The target is a DUF3870 domain-containing protein from Bacillota.

Target sequence: MSGYGSSTVFVTGVAKPGKDDPIASIYQVFFVSMVVDARTDQIVDAACNTASPMTEGFIRSLLIGHNLAAGVGEMTDAIRRRFFGLVQKALIVALKDAHNKYMMVKKQQLHLGG

Starting binder sequence: SMTERQEFKVEAMKTILYIMRDLIKESKGTKKFYKMVKKIFKASKAHLRAYVRKQLSKEEAEAIIADLPSPN

The predicted pose of the binder on its target:
Amino acid sequence: MSGYGSSTVFVTGVAKPGKDDPIASIYQVFFVSMVVDARTDQIVDAACNTASPMTEGFIRSLLIGHNLAAGVGEMTDAIRRRFFGLVQKALIVALKDAHNKYMMVKKQQLHLGG
Amino acid sequence: SMTERQEFKVEAMKTILYIMRDLIKESKGTKKFYKMVKKIFKASKAHLRAYVRKQLSKEEAEAIIADLPSPN
């Protein structure tokens, strides 16, 4: 498979339940981890906390190749159209969290003049 | 020796355990939520154990398992 070059970074996004939503806790604690090429901002690999390798592989296929710095609109549109699993909304939340974490690190590095 | 994909998967699952441990600390004020987050931690740890035992040698798998965090 593709190697993870020296410019890649590891990011994990998390969806946590709200304090006032105990039922959502069963279905919405979700994690998505990604290997992102910091030179191109492209997602080169992804994994999540599902027991099903088939489900994980499908989610991975929706994320790989997308630009994480450009936002998550294209990926969330694809998820809404093509992934009808119980964790659909949690995946979208976790993906937005991963984007935010990645952007904070990138802005800090660009500000420092890198 | 692990492949690069296996190393990523192990690291991803370990990161989940560390994040869940922090969530357990944050949830101690709500007994029902705390119990649920601990249950998810235990399930996530069991998933990692199953993965490494299936994918890796017995020696590599047990070394990784021995180093995993507890929920407290």

All structures and binding effects here are computed rather than measured, and they may be mistaken.

## Mutant 1: Glu11Ala

Glu11, in the binder's first helix, lies against target Phe10. Shortening it to alanine is predicted to enhance binding. Ala11 only grazes the ring, binder Met36 gains a contact with target Pro22, and binder Arg5 loses a hydrogen bond to the backbone of target Ala46. The benefit may come from removing a charge that is costly to shield from water beside an aromatic ring. The mutation is carried forward, and this mutant becomes the running best.

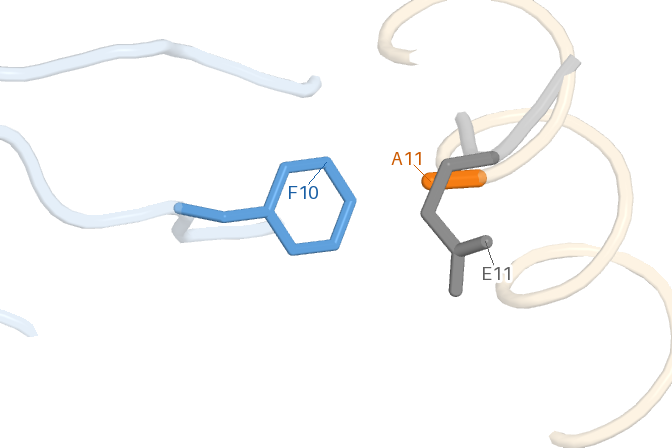
Glu11Ala beside target Phe10, with the old side chain in gray, the new one in orange and the target in blue. Here and below, any dashes link polar atoms that lie close in one sampled model; the text counts only contacts that most of the models share.

## Mutant 2: Val37Tyr

Val37, in the binder's second helix, makes no lasting contact with the target. With Val37Tyr, the binder likely ranks above the running best. Tyr37 reaches target Val29, suggesting that the larger side chain covers nonpolar surface that valine leaves exposed. Elsewhere, binder Glu4 and Arg5 gain hydrogen bonds to the target backbone at Gly3 and Ala46, respectively, while the Pro22 contact disappears. Tyr37 is kept.

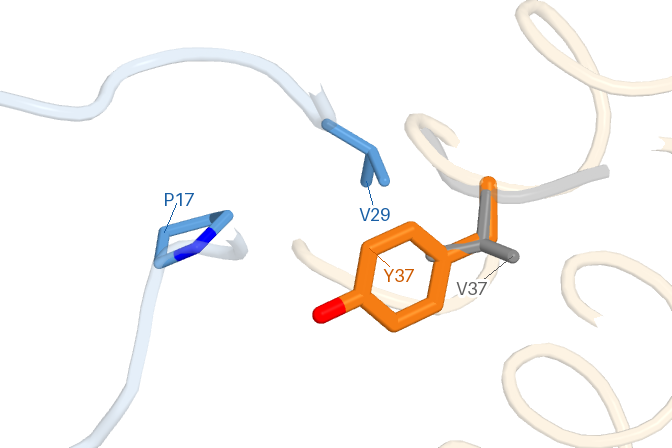
Val37Tyr with target Pro17 and Val29.

## Mutant 3: Arg5Trp

Arg5, in the first helix, forms a salt bridge with target Asp45 and a hydrogen bond to the Ala46 backbone, although it lies near the like charge of target Arg60. With Arg5Trp in place, the binder is predicted to underperform the running best by a wide margin. No reliable bound structure emerges. Presumably the indole ring fails to make up for the lost polar contacts in this sequence, and Arg5 stays.

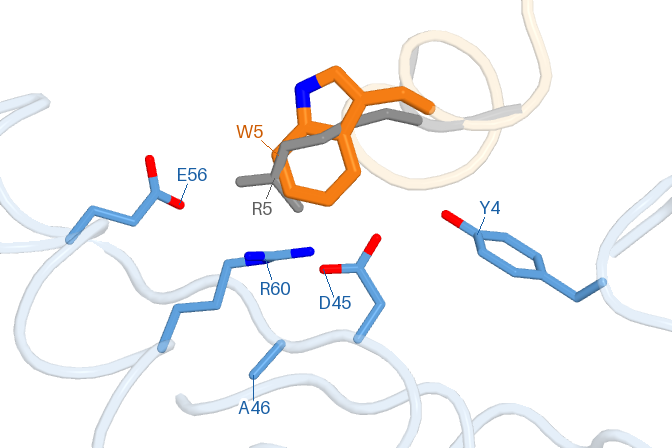
Arg5Trp laid onto the earlier design's pose, near target Asp45, Ala46, Glu56 and Arg60.

## Mutant 4: Phe8Leu

Phe8, in the first helix, nestles among target Tyr4, Phe10 and the strand segments Ser33 to Val35 and Asp45 to Ala47. The prediction for Phe8Leu is sharply reduced binding. The mutant cannot be placed on the target with confidence. Leucine is hydrophobic but smaller and not flat, so it probably cannot cover the same surface. Phe8 is retained.

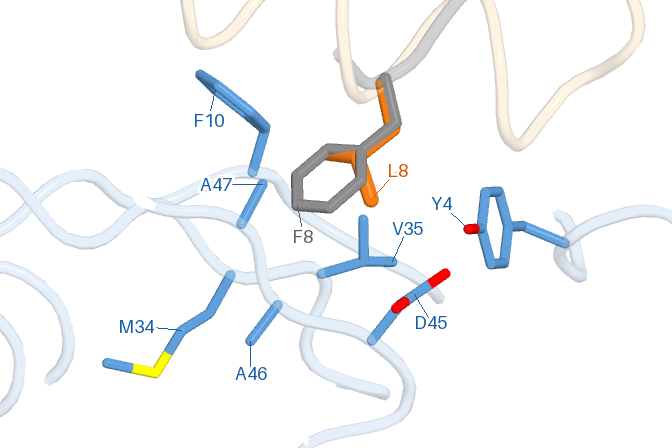
Phe8Leu among target Tyr4, Phe10, Met34, Val35 and Asp45 to Ala47.

## Mutant 5: Arg5Glu

This mutation reverses the charge of binder Arg5, the partner of target Asp45 and the Ala46 backbone. With Arg5Glu, the binder likely ranks far below the running best. Its position on the target is uncertain, but a carboxylate here would plausibly repel Asp45, and it cannot donate arginine's hydrogen bond. The mutation is dropped.

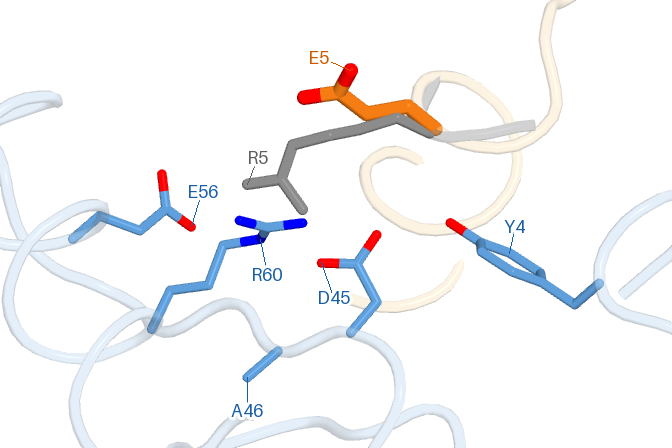
Arg5Glu superimposed on the earlier design's pose, with target Asp45, Ala46, Glu56 and Arg60.

## Mutant 6: Glu4Lys

Glu4, early in the first helix, rests against target Ser2, Gly3 and Tyr4 and hydrogen-bonds to the backbone of the latter two. With Glu4Lys in place, the binder is expected to outperform the running best. Lys4 still touches Gly3 and Tyr4 but makes neither hydrogen bond, so the contacts do not explain the gain. One possibility is that a positive charge better suits a site containing target Asp45 and Glu56. Lys4 is carried forward.

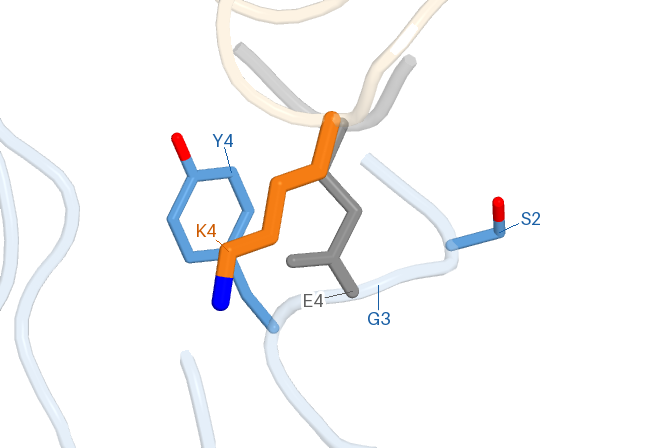
Glu4Lys beside target Ser2, Gly3 and Tyr4.

## Mutant 7: Arg5Trp with Lys4

In the running best, binder Arg5 now forms salt bridges with both target Asp45 and Glu56, along with its hydrogen bond to Ala46. Here Arg5Trp is predicted to leave binding about the same. Trp5 lies against target Asp45, Glu56 and Arg60, while binder Met36 loses contact with target Gln28. Broad packing apparently can substitute for the polar contacts, and the contrast with mutant 3 shows that a mutation's predicted effect can depend on its neighbors. With no clear gain, Arg5 stays.

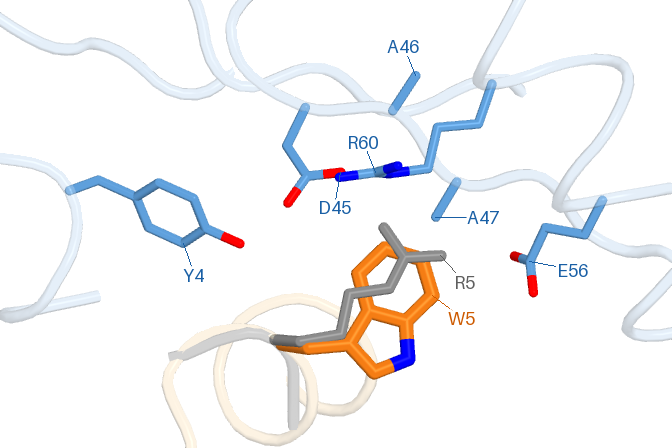
Arg5Trp with target Tyr4, Asp45 to Ala47, Glu56 and Arg60.

## Mutant 8: Arg5Glu with Lys4

Glutamate again replaces binder Arg5, which now pairs with target Asp45 and Glu56. This mutant likely ranks far below the running best. It yields no dependable model of the complex. The neighboring lysine seems unable to offset a negative charge facing two acidic residues, and the running best is unchanged.

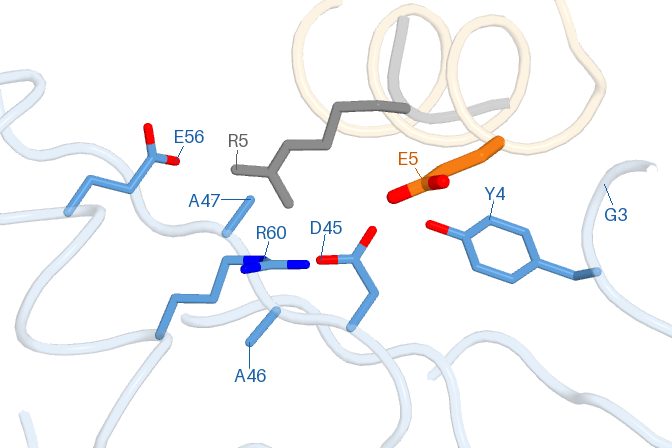
Arg5Glu near target Tyr4, Asp45, Ala46, Glu56 and Arg60.

## Mutant 9: Ile40Thr

Ile40, in the second helix, leans on the target loop residues Gln28 and Val29. With Ile40Thr in place, the binder is predicted to match the running best. Thr40 has no persistent target contact, though binder Leu23 now touches Val29. Either isoleucine's packing contributes little or the new contact compensates. The mutation is not adopted.

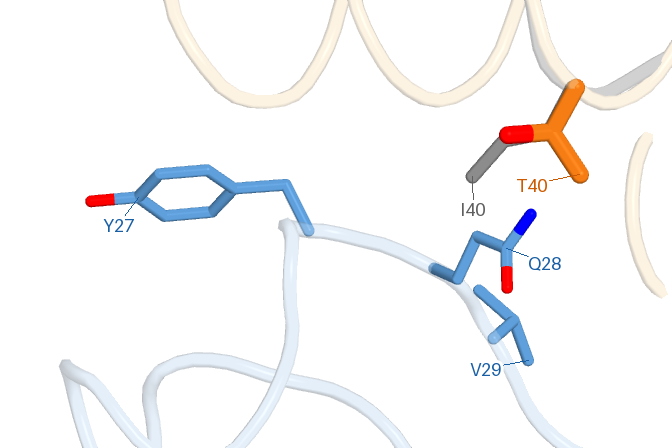
Ile40Thr beside target Tyr27, Gln28 and Val29.

## Mutant 10: Ile40Asn

The same isoleucine, against target Gln28 and Val29, now becomes asparagine. The prediction is enhanced binding. Asn40 keeps the Gln28 contact and hydrogen-bonds to the Val29 backbone. Binder Met36 shifts from target Gln28 to Tyr27, binder Leu23 meets Val29, and the backbone of binder Lys4 bonds to target Tyr4. Since threonine brings no gain, the likely advantage is an amide placed to meet the loop backbone, rather than polarity alone. Asn40 is kept.

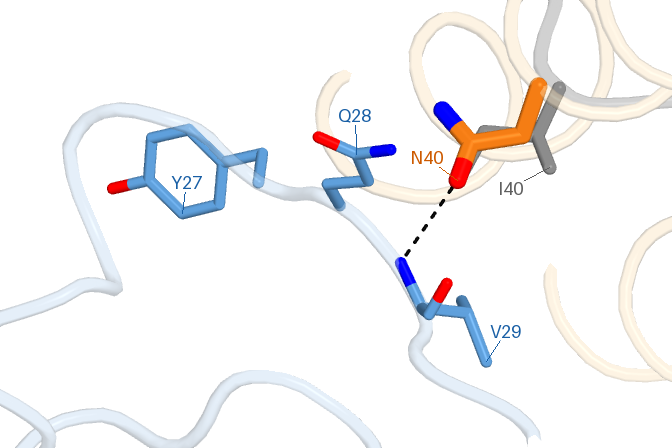
Ile40Asn with target Tyr27, Gln28 and Val29.

## Mutant 11: Phe8Ile

Binder Phe8 occupies its pocket between target Tyr4 and the strands, and now also touches target Met1. With Phe8Ile, the binder likely ranks far below the running best. No convincing bound arrangement is found. As with leucine, a branched aliphatic group seems a poor substitute for the ring, so Phe8 remains.

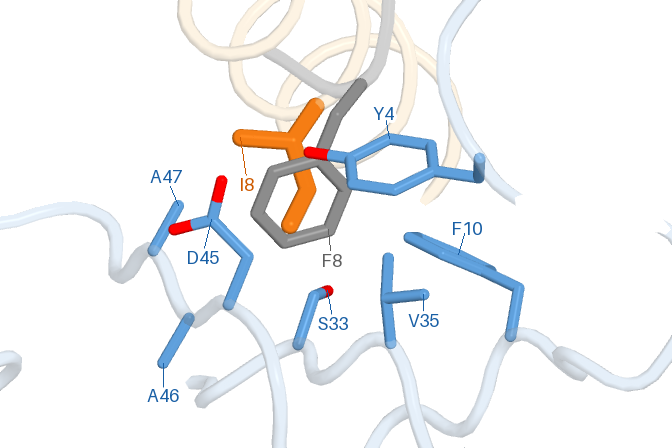
Phe8Ile among target Tyr4, Phe10, Ser33, Val35 and Asp45 to Ala47.

## Mutant 12: Lys32Tyr

Lys32, in the second helix, has no consistent partner on the target. With Lys32Tyr in place, the binder is expected to match the running best. Tyr32 only brushes target Ile23 and Tyr27, and binder Glu7 loses a hydrogen bond to target Ser2. The ring probably buries too little surface to help, and Lys32 stays.

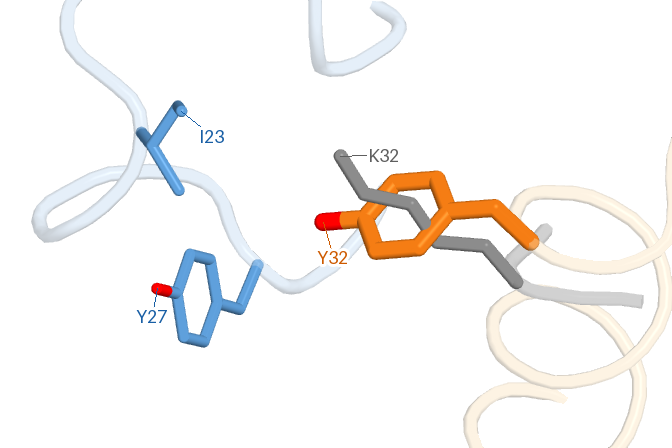
Lys32Tyr near target Ile23 and Tyr27.

## Mutant 13: Arg5Val

Binder Arg5 currently holds target Asp45 and the Ala46 backbone. Replacing it with valine is predicted to reduce binding greatly. Val5 makes only a glancing contact with target Tyr4, and the hydrogen bonds from binder Lys4 and Glu7 to target Tyr4 and Ser2 are lost. Valine appears too short to supply either arginine's polar contacts or tryptophan's packing. The mutation is discarded.

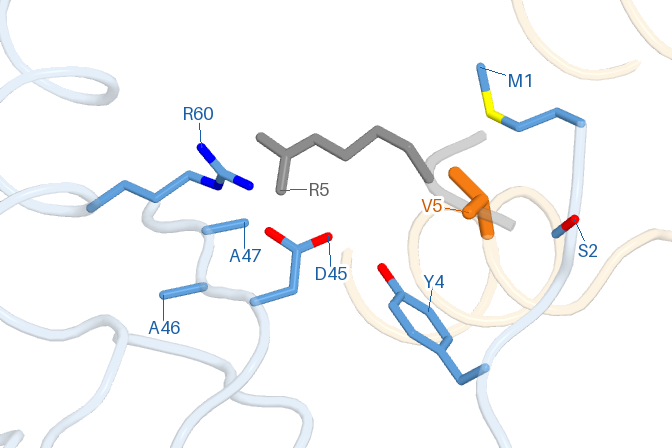
Arg5Val with target Ser2, Tyr4, Asp45, Ala46 and Arg60.

## Mutant 14: Ala11Ser

Binder Ala11 now sits against target Met1. With Ala11Ser, the binder likely ranks alongside the running best. Ser11 preserves that contact, while others trade off: binder Ile19 gains target Thr12, for example, and binder Leu23 loses target Val29. Either small, uncharged side chain seems acceptable here, and Ala11 is retained.

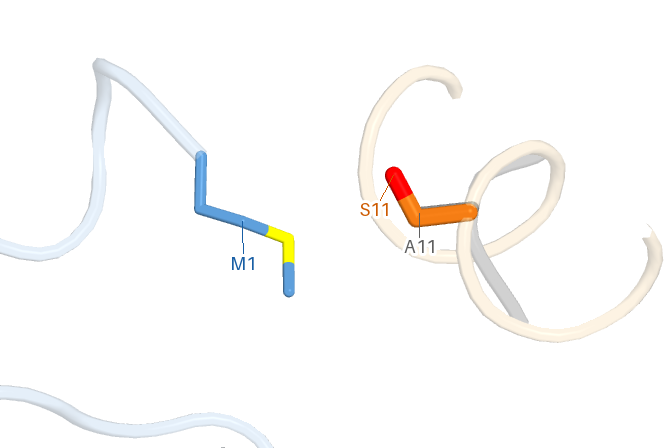
Ala11Ser beside target Met1.

## Mutant 15: Phe8Arg

Arginine replaces binder Phe8, whose target neighbors include Tyr4, Phe10, Val35 and Asp45. With Phe8Arg in place, the binder is predicted to fall far short of the running best. The modeling settles on no trustworthy complex. Although Asp45 offers an opposite charge, burying a guanidinium group among nonpolar side chains probably costs more than a salt bridge could repay. Phe8 stays.

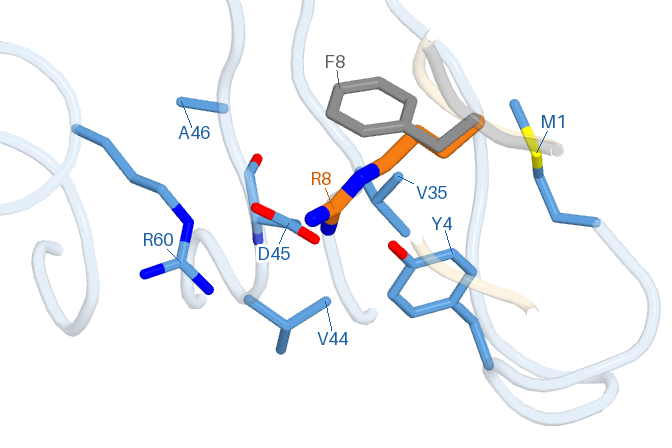
Phe8Arg laid onto the earlier design's pose, near target Tyr4, Val35, Asp45 and Arg60.

## Mutant 16: His47Tyr

His47, in the second helix, lightly touches target Thr50. The prediction for His47Tyr is reduced binding. Tyr47 finds no stable contact. Binder Met13 gains target Asn49, but binder Thr15 and Leu23 part from target Thr12 and Val29, and binder Lys4 loses its backbone hydrogen bond. The larger ring may shift how the helices sit, though its own contacts do not explain the loss. His47 is kept.

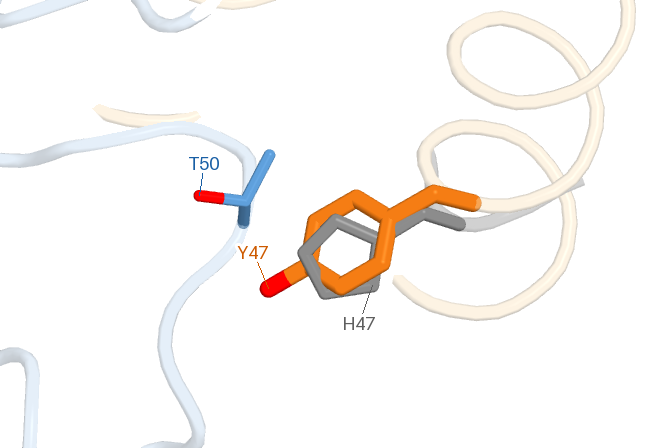
His47Tyr near target Thr50.

## Mutant 17: Met20Leu

Met20, in the first helix, covers target Val29 and Phe31. With Met20Leu, the binder likely ranks above the running best. Leu20 keeps both partners, while binder Ile19 gains target Thr12 and binder Leu23 loses Val29. Leucine has fewer rotatable bonds than methionine, so it may cover the same hydrophobic patch while giving up less freedom of motion. Leu20 is carried forward.

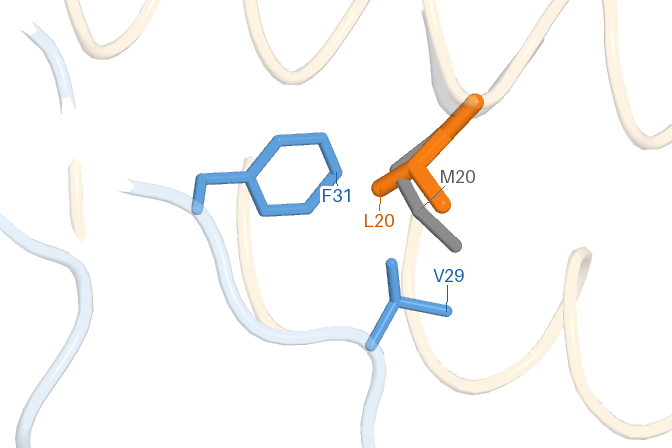
Met20Leu with target Val29 and Phe31.

## Mutant 18: Ala12Leu

Ala12, in the first helix, rests on target Phe10. With Ala12Leu in place, the binder is expected to underperform the running best. Leu12 instead contacts target Ser33, Ala47 and Cys48. Binder Ala11 and Ile16 gain target Phe10 and Asn49, respectively, while binder Ile19 loses Thr12. New contacts need not mean a better fit, and the added bulk may nudge the helix off its preferred seat. Ala12 remains.

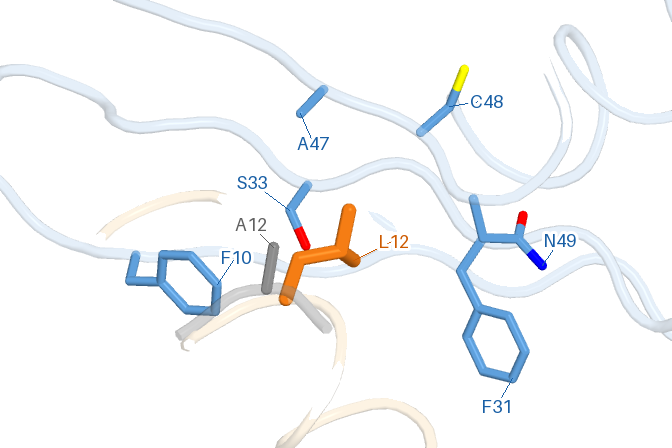
Ala12Leu among target Phe10, Phe31, Ser33 and Ala47 to Asn49.

## Mutant 19: Phe33Tyr

Phe33, in the second helix, lies against Pro17 in a target loop. Phe33Tyr is predicted to make little difference to binding. Tyr33 touches the proline only lightly, and its hydroxyl appears to add nothing useful. Phe33 is retained.

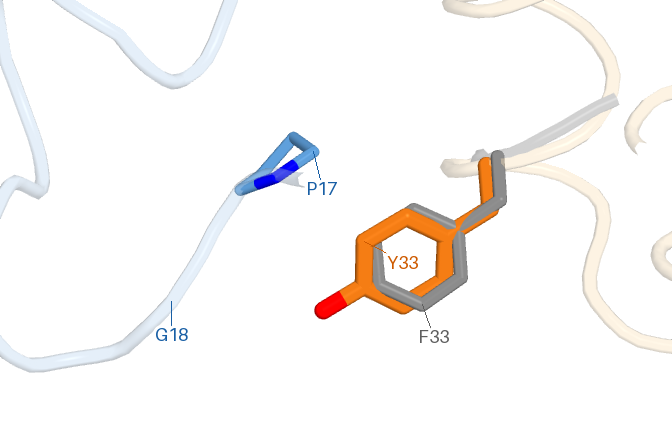
Phe33Tyr beside target Pro17 and Gly18.

## The resulting design

The best design overall is mutant 17, which combines Glu4Lys, Glu11Ala, Met20Leu, Val37Tyr and Ile40Asn. It ranks far above the starting binder in predicted binding, and its interface is modeled with confidence.

Final binder sequence: SMTKRQEFKVAAMKTILYILRDLIKESKGTKKFYKMYKKNFKASKAHLRAYVRKQLSKEEAEAIIADLPSPN

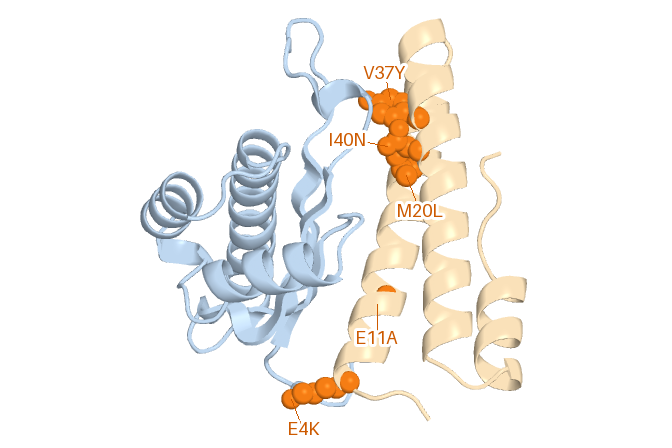
The final complex, with the target in pale blue, the binder in pale orange and the side chains that differ from the start as orange spheres.

## What the target favors

In the predictions, the binder's first helix carries most of the interface. Position 8 favors phenylalanine against the target's strands, with leucine, isoleucine and arginine all faring far worse. Position 5 favors arginine, which engages target Asp45, Glu56 and the Ala46 backbone. Glutamate and valine are best avoided there, and tryptophan is tolerated with Lys4 but not Glu4. Nearby, lysine is preferred to glutamate at position 4, and binder Lys9 pairs with target Glu56.

Farther along, the predictions favor small residues: alanine or serine over glutamate at position 11, and alanine over leucine at 12. Binder Thr15, Ile16 and Ile19, which are not varied, cover the strand surface formed by target Phe10, Thr12, Val14 and Phe31. Leucine is preferred to methionine at position 20, where that hydrophobic surface extends to target Val29.

On the second helix, the predictions favor side chains that reach the target's loops: tyrosine at 37 against Val29, asparagine at 40 for the Val29 backbone, and phenylalanine or tyrosine at 33 beside Pro17. Tyrosine at the fringe of the interface is not favored, bringing no predicted gain at position 32 and a loss at 47.